The binder covered a helical surface of its target, an Hpt domain-containing protein from Gammaproteobacteria. Leucines and a tyrosine gave this surface a hydrophobic character, small alanine and serine residues allowed a close approach to the backbone, and acidic and basic side chains offered polar partners.

Target sequence: MSNELPPIVDEITLNELRELLEDGFAELLRTYLNDLDADSRILEQRCMGGDAEELRKIAHKLKSASASVGAKRLSAIAFELEQMGREDELGGAVPALMRFAACAKATREALKAAMD

The starting binder was a nanobody: QVQLVESGGGLVQAGGSLRLSCAASRSLFVLKRIGWYRQAPGKQRELVADISIGGATNYADSVKGRFTIARDNAKNTAYLQMNSLKPEDTAVYYCNAEGLLNPDDDLWGQGTQVTVSS

Structure prediction before any mutation:
Amino acid sequence: MSNELPPIVDEITLNELRELLEDGFAELLRTYLNDLDADSRILEQRCMGGDAEELRKIAHKLKSASASVGAKRLSAIAFELEQMGREDELGGAVPALMRFAACAKATREALKAAMD
Amino acid sequence: QVQLVESGGGLVQAGGSLRLSCAASRSLFVLKRIGWYRQAPGKQRELVADISIGGATNYADSVKGRFTIARDNAKNTAYLQMNSLKPEDTAVYYCNAEGLLNPDDDLWGQGTQVTVSS
Repeated sequence: MSNELPPIVDEITLNELRELLEDGFAELLRTYLNDLDADSRILEQRCMGGDAEELRKIAHKLKSASASVGAKRLSAIAFELEQMGREDELGGAVPALMRFAACAKATREALKAAMD
Repeated sequence: QVQLVESGGGLVQAGGSLRLSCAASRSLFVLKRIGWYRQAPGKQRELVADISIGGATNYADSVKGRFTIARDNAKNTAYLQMNSLKPEDTAVYYCNAEGLLNPDDDLWGQGTQVTVSS
């Protein structure tokens, strides 16, 4: 299978949501972005505190929410963090968290542009 | 985190109507679907009706043509209009929703009693 990165946003998913939700599309994305800000802080706290099960839970939420709005690259990084929490092997968590933070910034910009 | 609160239950004569409301604490657009289950004494909880994020509806055979589910996205509320009520419709009715942004969201309200007298 390919080693290439998932796209920051999947335009197919976004276009499907836009058609399905019409006026509600921007409301969904705005809600996701607000939740992303709050959940990113929790993600960082769980990584720093070494709480493997709590890391797994928040990473799982971020993975699924991001996939739902087409944020596939962020979802993939969240999946890495979820696996670290599941296996209680947090050695790579800080590097993954740094990639997550950078990707979250790019994702936020892309989704804001999609709402306009 | 989404909370669901039902209202509109009560006592009604057979043939009458009631409208149940399910108010959500957040936008309905964060829910894949929202709907109604009911549980009569001594019976298992059963699906009555639901409505998806895109507006598609689903009804139990026993209520088709008599009940209508709708959503008001501006008020974050789903409604169940129940017409031609029968004693067999007597149950506790529960609002239920499945989350879109949180996969662990299997959300339930507290329930509201509907009693249909003959």

Residues are numbered sequentially along each chain, not by an antibody scheme. All structures and effects on binding described here were computed predictions, not measurements.

All three of the nanobody's binding loops reached the target. In CDR1, Arg26 formed a salt bridge with target Asp35, Ser27 hydrogen-bonded to target Glu27, Phe29 lay against target Leu21 and Gly24, and Val30 touched target Thr31. In CDR2, Ile53 rested on target Leu21. In CDR3, Leu100 through Pro103 spanned two helical stretches of the target, around its Leu28 and its Ser64. Each step edited the best design so far, called the working design.

Step 1 made the edit L101F in CDR3, where the binder's leucine sat among target Leu28, Thr31, Tyr32 and Ala65. The edit was predicted to improve binding and entered the working design. Phe101 kept those neighbours and added hydrogen bonds involving the backbone, with target Ser64 and Ala65. Target Leu28 also gained contact with binder Phe29 and lost it with binder Leu100. The larger ring probably filled this hydrophobic site more fully and settled the loop against the helix.

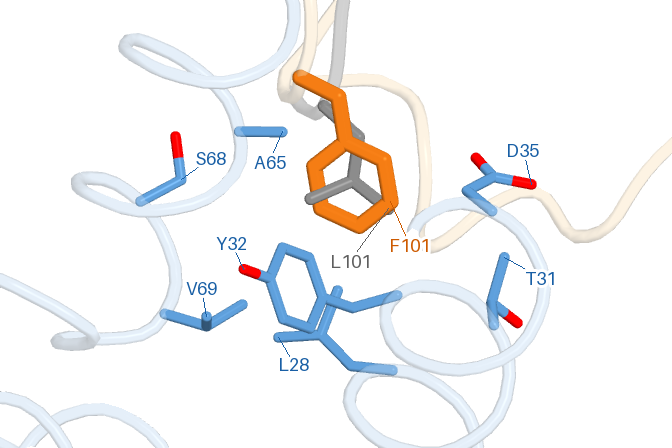
L101F among target Leu28, Thr31, Tyr32 and Ala65, with the old side chain gray, the new one orange and target residues blue. These views use one predicted model apiece and draw its polar contacts as dashes; the text counts only contacts that most of the models share.

Step 2 introduced F29T in CDR1, replacing a ring that now lay across target Leu21, Gly24, Glu27 and Leu28. Predicted affinity was lower, and the edit was dropped. Thr29 reached only target Leu28, and binder Phe101 lost its hydrogen bond to target Ser64. Glycine leaves an open space on a helix, which threonine was probably too short to cover.

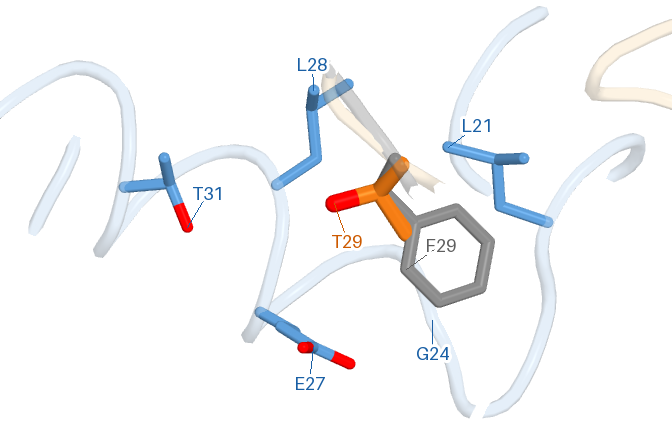
F29T beside target Leu21, Gly24, Glu27 and Leu28.

Step 3 combined P103L and D104L in CDR3. The proline rested on target Ser64, while the aspartate only grazed target His60. The pair was predicted to impair binding severely, and the variant could not be placed reliably on the target. Losing proline's rigidity or aspartate's charge may have reshaped the loop, but the effects could not be separated.

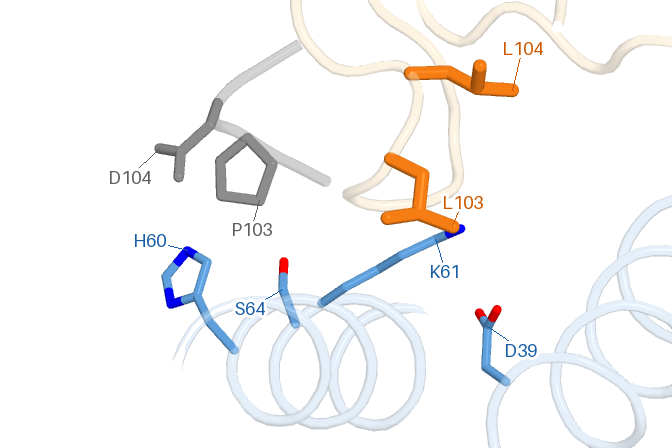
P103L and D104L, laid onto the earlier design's pose, near target His60, Lys61 and Ser64.

In step 4, L100N replaced a CDR3 leucine that lay against target Ser68 and made a backbone hydrogen bond to it. Predicted affinity was much lower, with no dependable bound structure to inspect. Asparagine is close to leucine in size but polar, which suggested that this position needed a nonpolar surface.

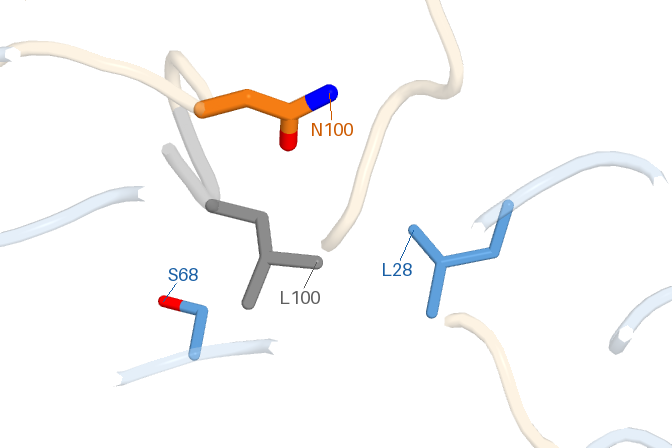
L100N, laid onto the earlier design's pose, near target Leu28 and Ser68.

Step 5 made D104Y alone, at the CDR3 aspartate that just brushed target His60. This was predicted to impair binding greatly, and the binder's placement became uncertain. So slight a contact did not explain the loss. The aspartate may have supported the loop's shape, a reminder that a residue with little contact is not necessarily free to change.

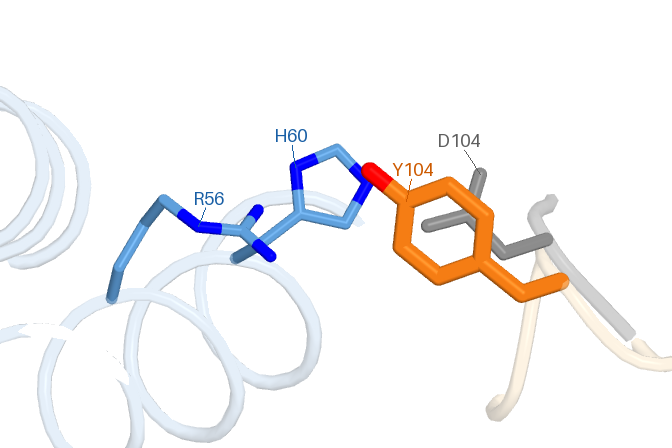
D104Y near target Arg56 and His60.

Step 6 brought S27R to CDR1, where the serine hydrogen-bonded to target Glu27. Predicted affinity fell sharply, and no trustworthy pose emerged. Arginine can pair with glutamate, but only when the geometry allows, and its long side chain may not have fitted a spacing suited to serine.

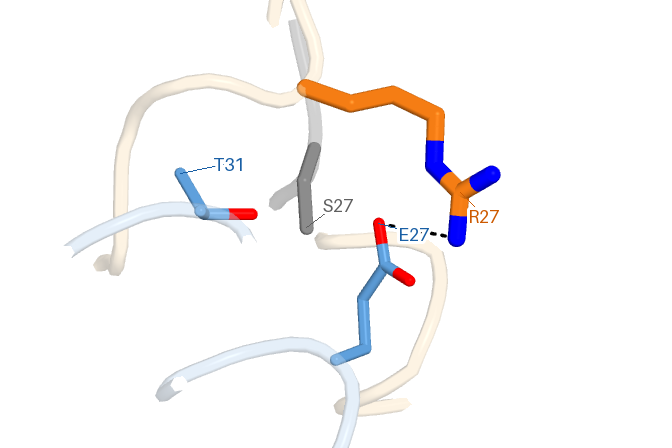
S27R near target Glu27 and Thr31.

Step 7 paired L100A with N102G in CDR3, where the leucine contacted target Ser68 and the asparagine leaned on target Lys61. Together they gave far lower predicted affinity and left the complex poorly defined. Both edits removed side-chain surface, and glycine adds flexibility, so either could have been responsible.

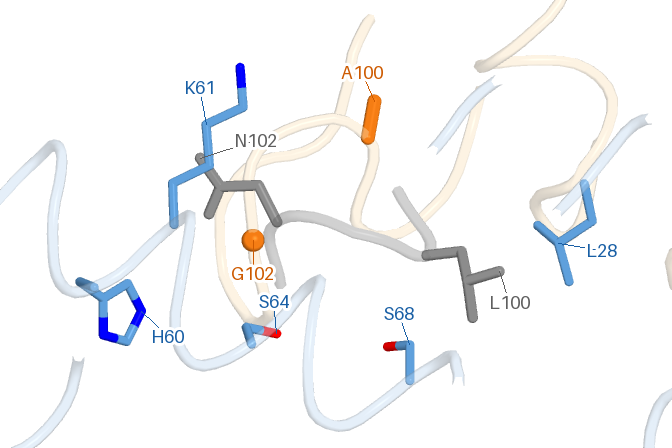
L100A and N102G, laid onto the earlier design's pose, near target Leu28, Lys61 and Ser68.

Step 8, R26N, changed the CDR1 arginine that formed the salt bridge with target Asp35. The edit was predicted to impair binding strongly, and new contacts could not be assigned. Short, neutral asparagine probably left that target carboxylate without a partner.

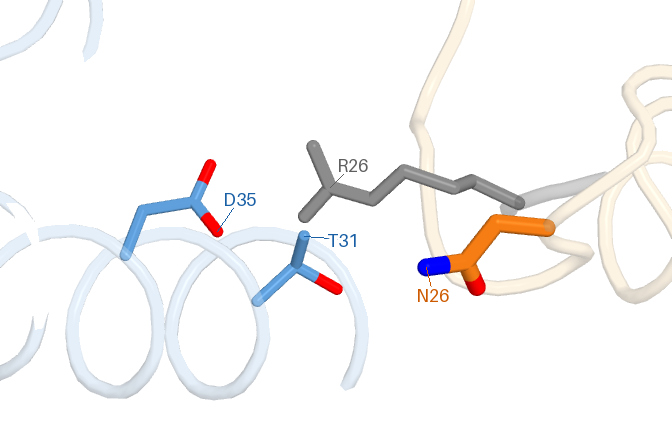
R26N, laid onto the earlier design's pose, near target Thr31 and Asp35.

Step 9 applied F29D to the CDR1 ring covering target Leu21, Gly24, Glu27 and Leu28. Predicted affinity was far lower, and the binder found no convincing position. Aspartate would have put a negative charge beside the target's leucines and glutamate, probably adding repulsion and a cost of shedding water to the lost packing.

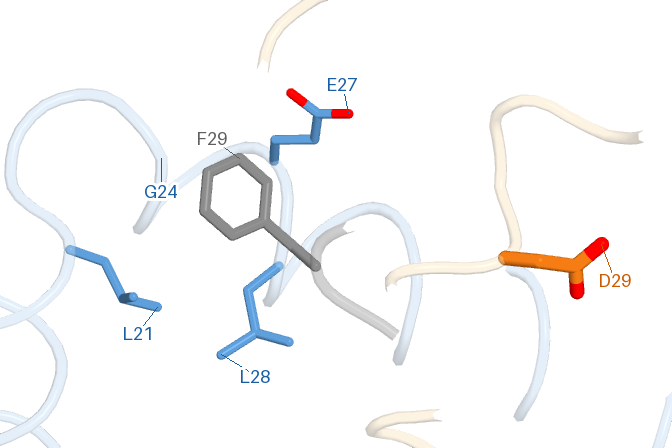
F29D, laid onto the earlier design's pose, beside target Leu21, Gly24, Glu27 and Leu28.

Step 10 joined I53L in CDR2 with D104T in CDR3. The isoleucine contacted target Leu21, and the aspartate lay at the edge of target His60. The combination was predicted to impair binding heavily, leaving no reliable pose. Since an edit to binder Asp104 had already been costly alone, this result could not show whether the conservative I53L was tolerated.

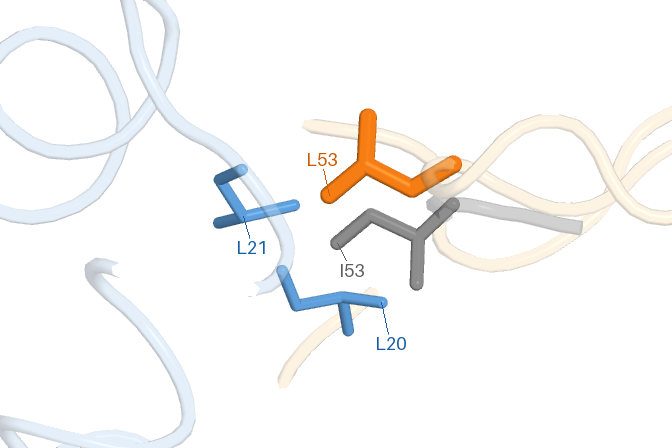
I53L, laid onto the earlier design's pose, near target Leu20 and Leu21.

Step 11 made P103G and D104Y, changing the CDR3 proline on target Ser64 and the aspartate near target His60. Predicted affinity dropped steeply, and the bound arrangement was unresolved. D104Y had done much the same by itself, so all that could be concluded was that a flexible glycine next to it did not rescue it.

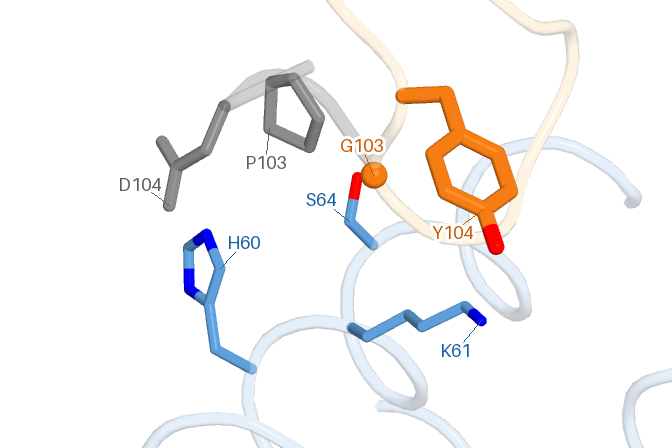
P103G and D104Y, laid onto the earlier design's pose, near target His60, Lys61 and Ser64.

Step 12 added R26K and V30H to CDR1 of a working design that still carried only L101F. The arginine held the salt bridge to target Asp35, and the valine by now only skimmed target Thr31. Predicted affinity was higher, and both edits were carried forward. Binder Lys26 made no steady contact, but His30 packed against target Thr31 and Asp35 and hydrogen-bonded to the latter. Binder Ser27 lost its hydrogen bond to target Glu27. The histidine appeared to take over as the aspartate's partner, which would explain why the salt bridge could be lost here but not in step 8. Neither edit was made alone, however, so the gain belonged to the pair.

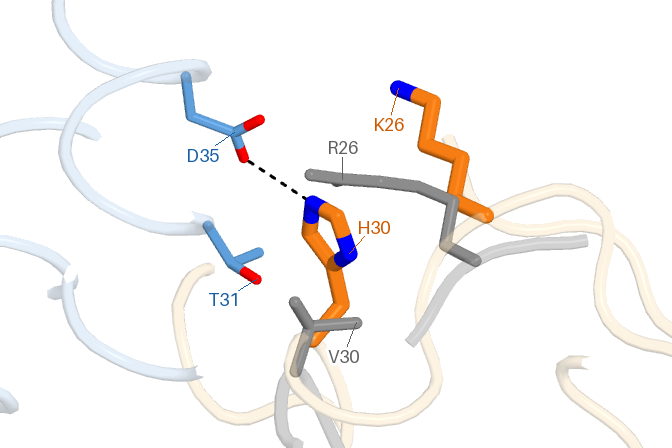
V30H and R26K near target Thr31 and Asp35.

Step 13, D104G, removed the CDR3 side chain that lightly touched target His60. It was predicted to impair binding severely, with no well-defined complex. Both a large replacement and a tiny one had now fared badly on their own, pointing to something about aspartate itself, perhaps its charge, that the contacts did not reveal.

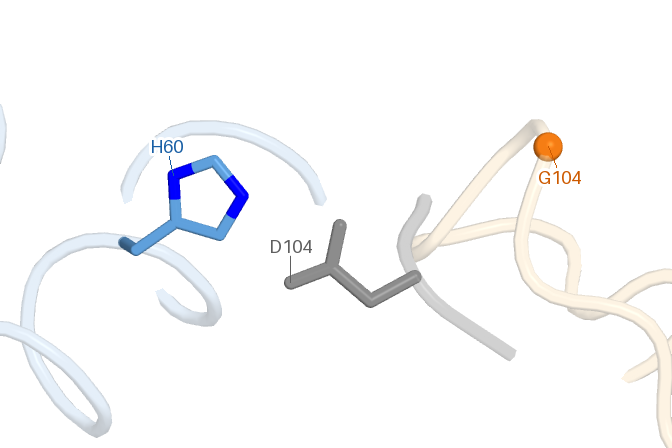
D104G, laid onto the earlier design's pose, near target His60.

Step 14 made F29L in CDR1, where the ring now rested on target Gly24, Glu27 and Leu28. Predicted affinity was much lower, and the pose was too uncertain to interpret. Hydrophobicity alone seemed insufficient, as leucine lacks the reach and flat face of phenylalanine.

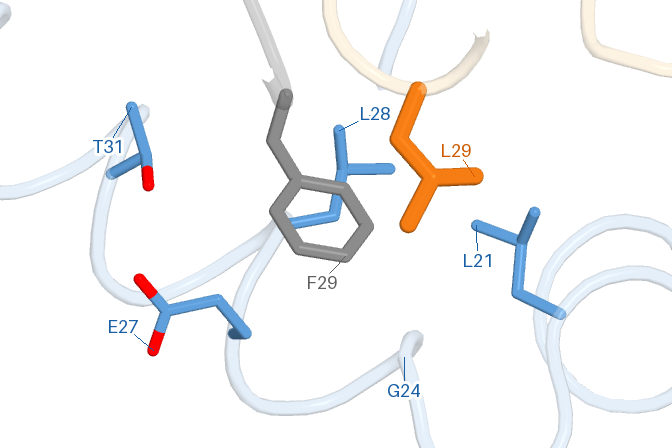
F29L beside target Gly24, Glu27 and Leu28.

Step 15 combined F29S with N102G, altering the CDR1 ring on target Gly24, Glu27 and Leu28 and the CDR3 asparagine on target Lys61. These edits were predicted to impair binding greatly, and no credible placement remained. Loss of the ring was a plausible cause, given the other edits at that position, though the glycine may have contributed.

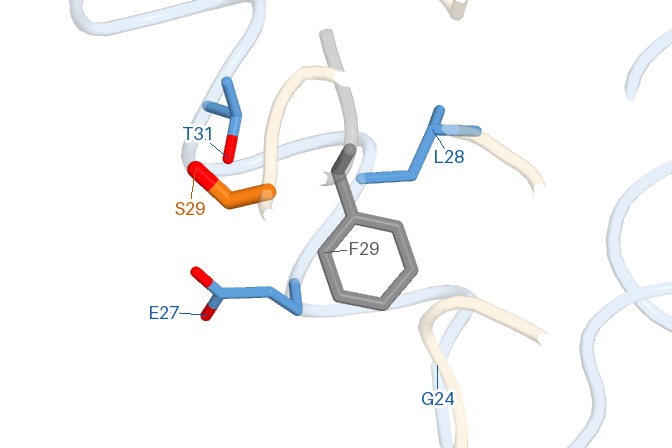
F29S beside target Gly24, Glu27, Leu28 and Thr31.

In step 16, H30S replaced the CDR1 histidine that lay against target Thr31 and hydrogen-bonded to target Asp35. The result was far lower predicted affinity, without a reliable bound structure. Serine can form hydrogen bonds but was probably too short to make this one or to supply the packing. With binder Lys26 still present, this step showed that the working design depended on the histidine.

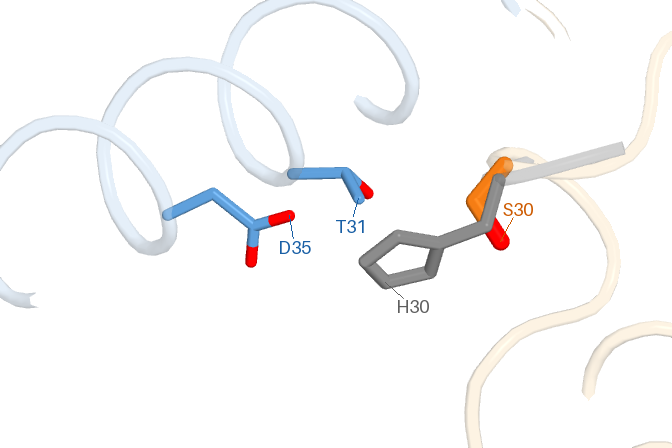
H30S, laid onto the earlier design's pose, near target Thr31 and Asp35.

Step 17 repeated F29D, now with binder Lys26 and His30 nearby and the ring contacting target Gly24, Glu27 and Leu28. Once more it was predicted to impair binding strongly, and the binder could not be positioned with confidence. The revised loop apparently did nothing to make that patch accept a negative charge.

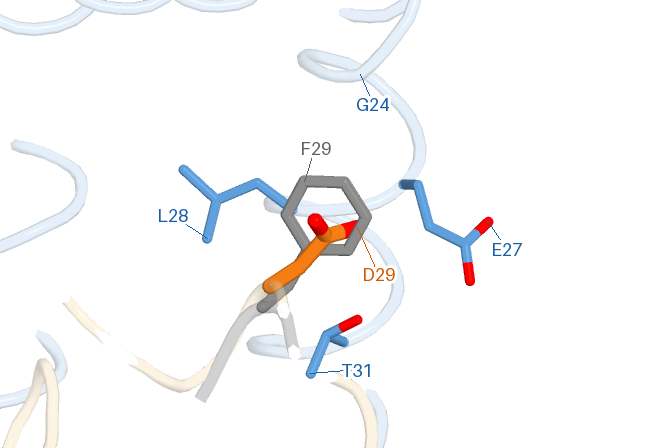
F29D, laid onto the earlier design's pose, beside target Gly24, Glu27 and Leu28.

Step 18 made L100F in CDR3, where the leucine packed against target Ser68 and made a backbone hydrogen bond to it. The edit was predicted to improve binding and was kept. Phe100 stayed on target Ser68 without the hydrogen bond and also reached target Leu28. Binder Asn102 lost contact with target Lys61, as did binder Pro103 with target His60. The added hydrophobic packing probably outweighed these losses, in keeping with the poor showing of variants with asparagine or alanine here.

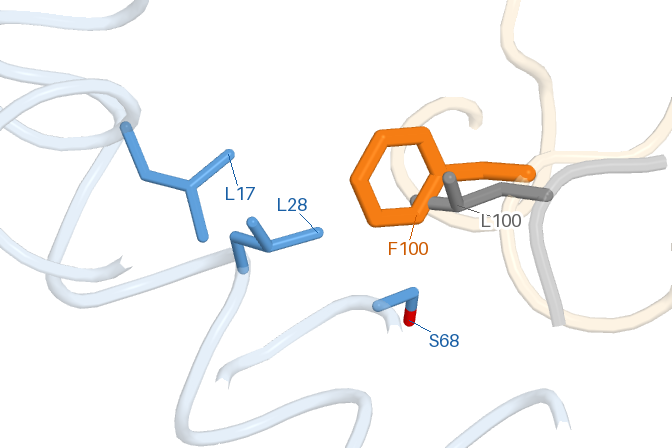
L100F near target Leu17, Leu28 and Ser68.

The best design overall carried R26K, V30H, L100F and L101F. Its predicted affinity was much higher than that of the starting nanobody, and its interface was modelled with confidence.

Final sequence: QVQLVESGGGLVQAGGSLRLSCAASKSLFHLKRIGWYRQAPGKQRELVADISIGGATNYADSVKGRFTIARDNAKNTAYLQMNSLKPEDTAVYYCNAEGFFNPDDDLWGQGTQVTVSS

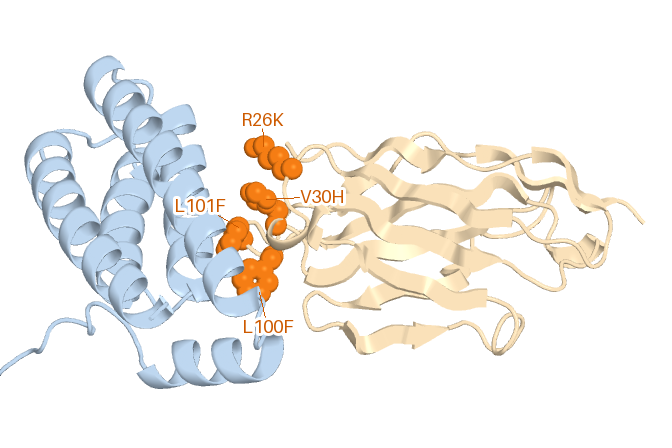
The whole final complex, with the target pale blue, the binder pale orange and the side chains that differ from the start as orange spheres.

For this target, the predictions favored aromatic rings gathered around its Leu28. Binder Phe29 extended over target Gly24 and Glu27, Phe100 bridged to target Ser68, and Phe101 sat among target Thr31, Tyr32 and Ala65, with a hydrogen bond between its backbone and the alanine's. They also favored a partner for target Asp35, supplied in the end by binder His30, which was introduced alongside Lys26. Binder Ile53 on target Leu21 and Pro103 on target Ser64 completed the interface, though neither was edited alone.

The predictions argued against smaller or charged replacements for binder Phe29, a small polar residue at positions 30 or 100, arginine at position 27, and removing Arg26 without another partner for target Asp35. They also favored keeping binder Asp104: it hardly met the target, yet every variant that replaced it had much lower predicted affinity.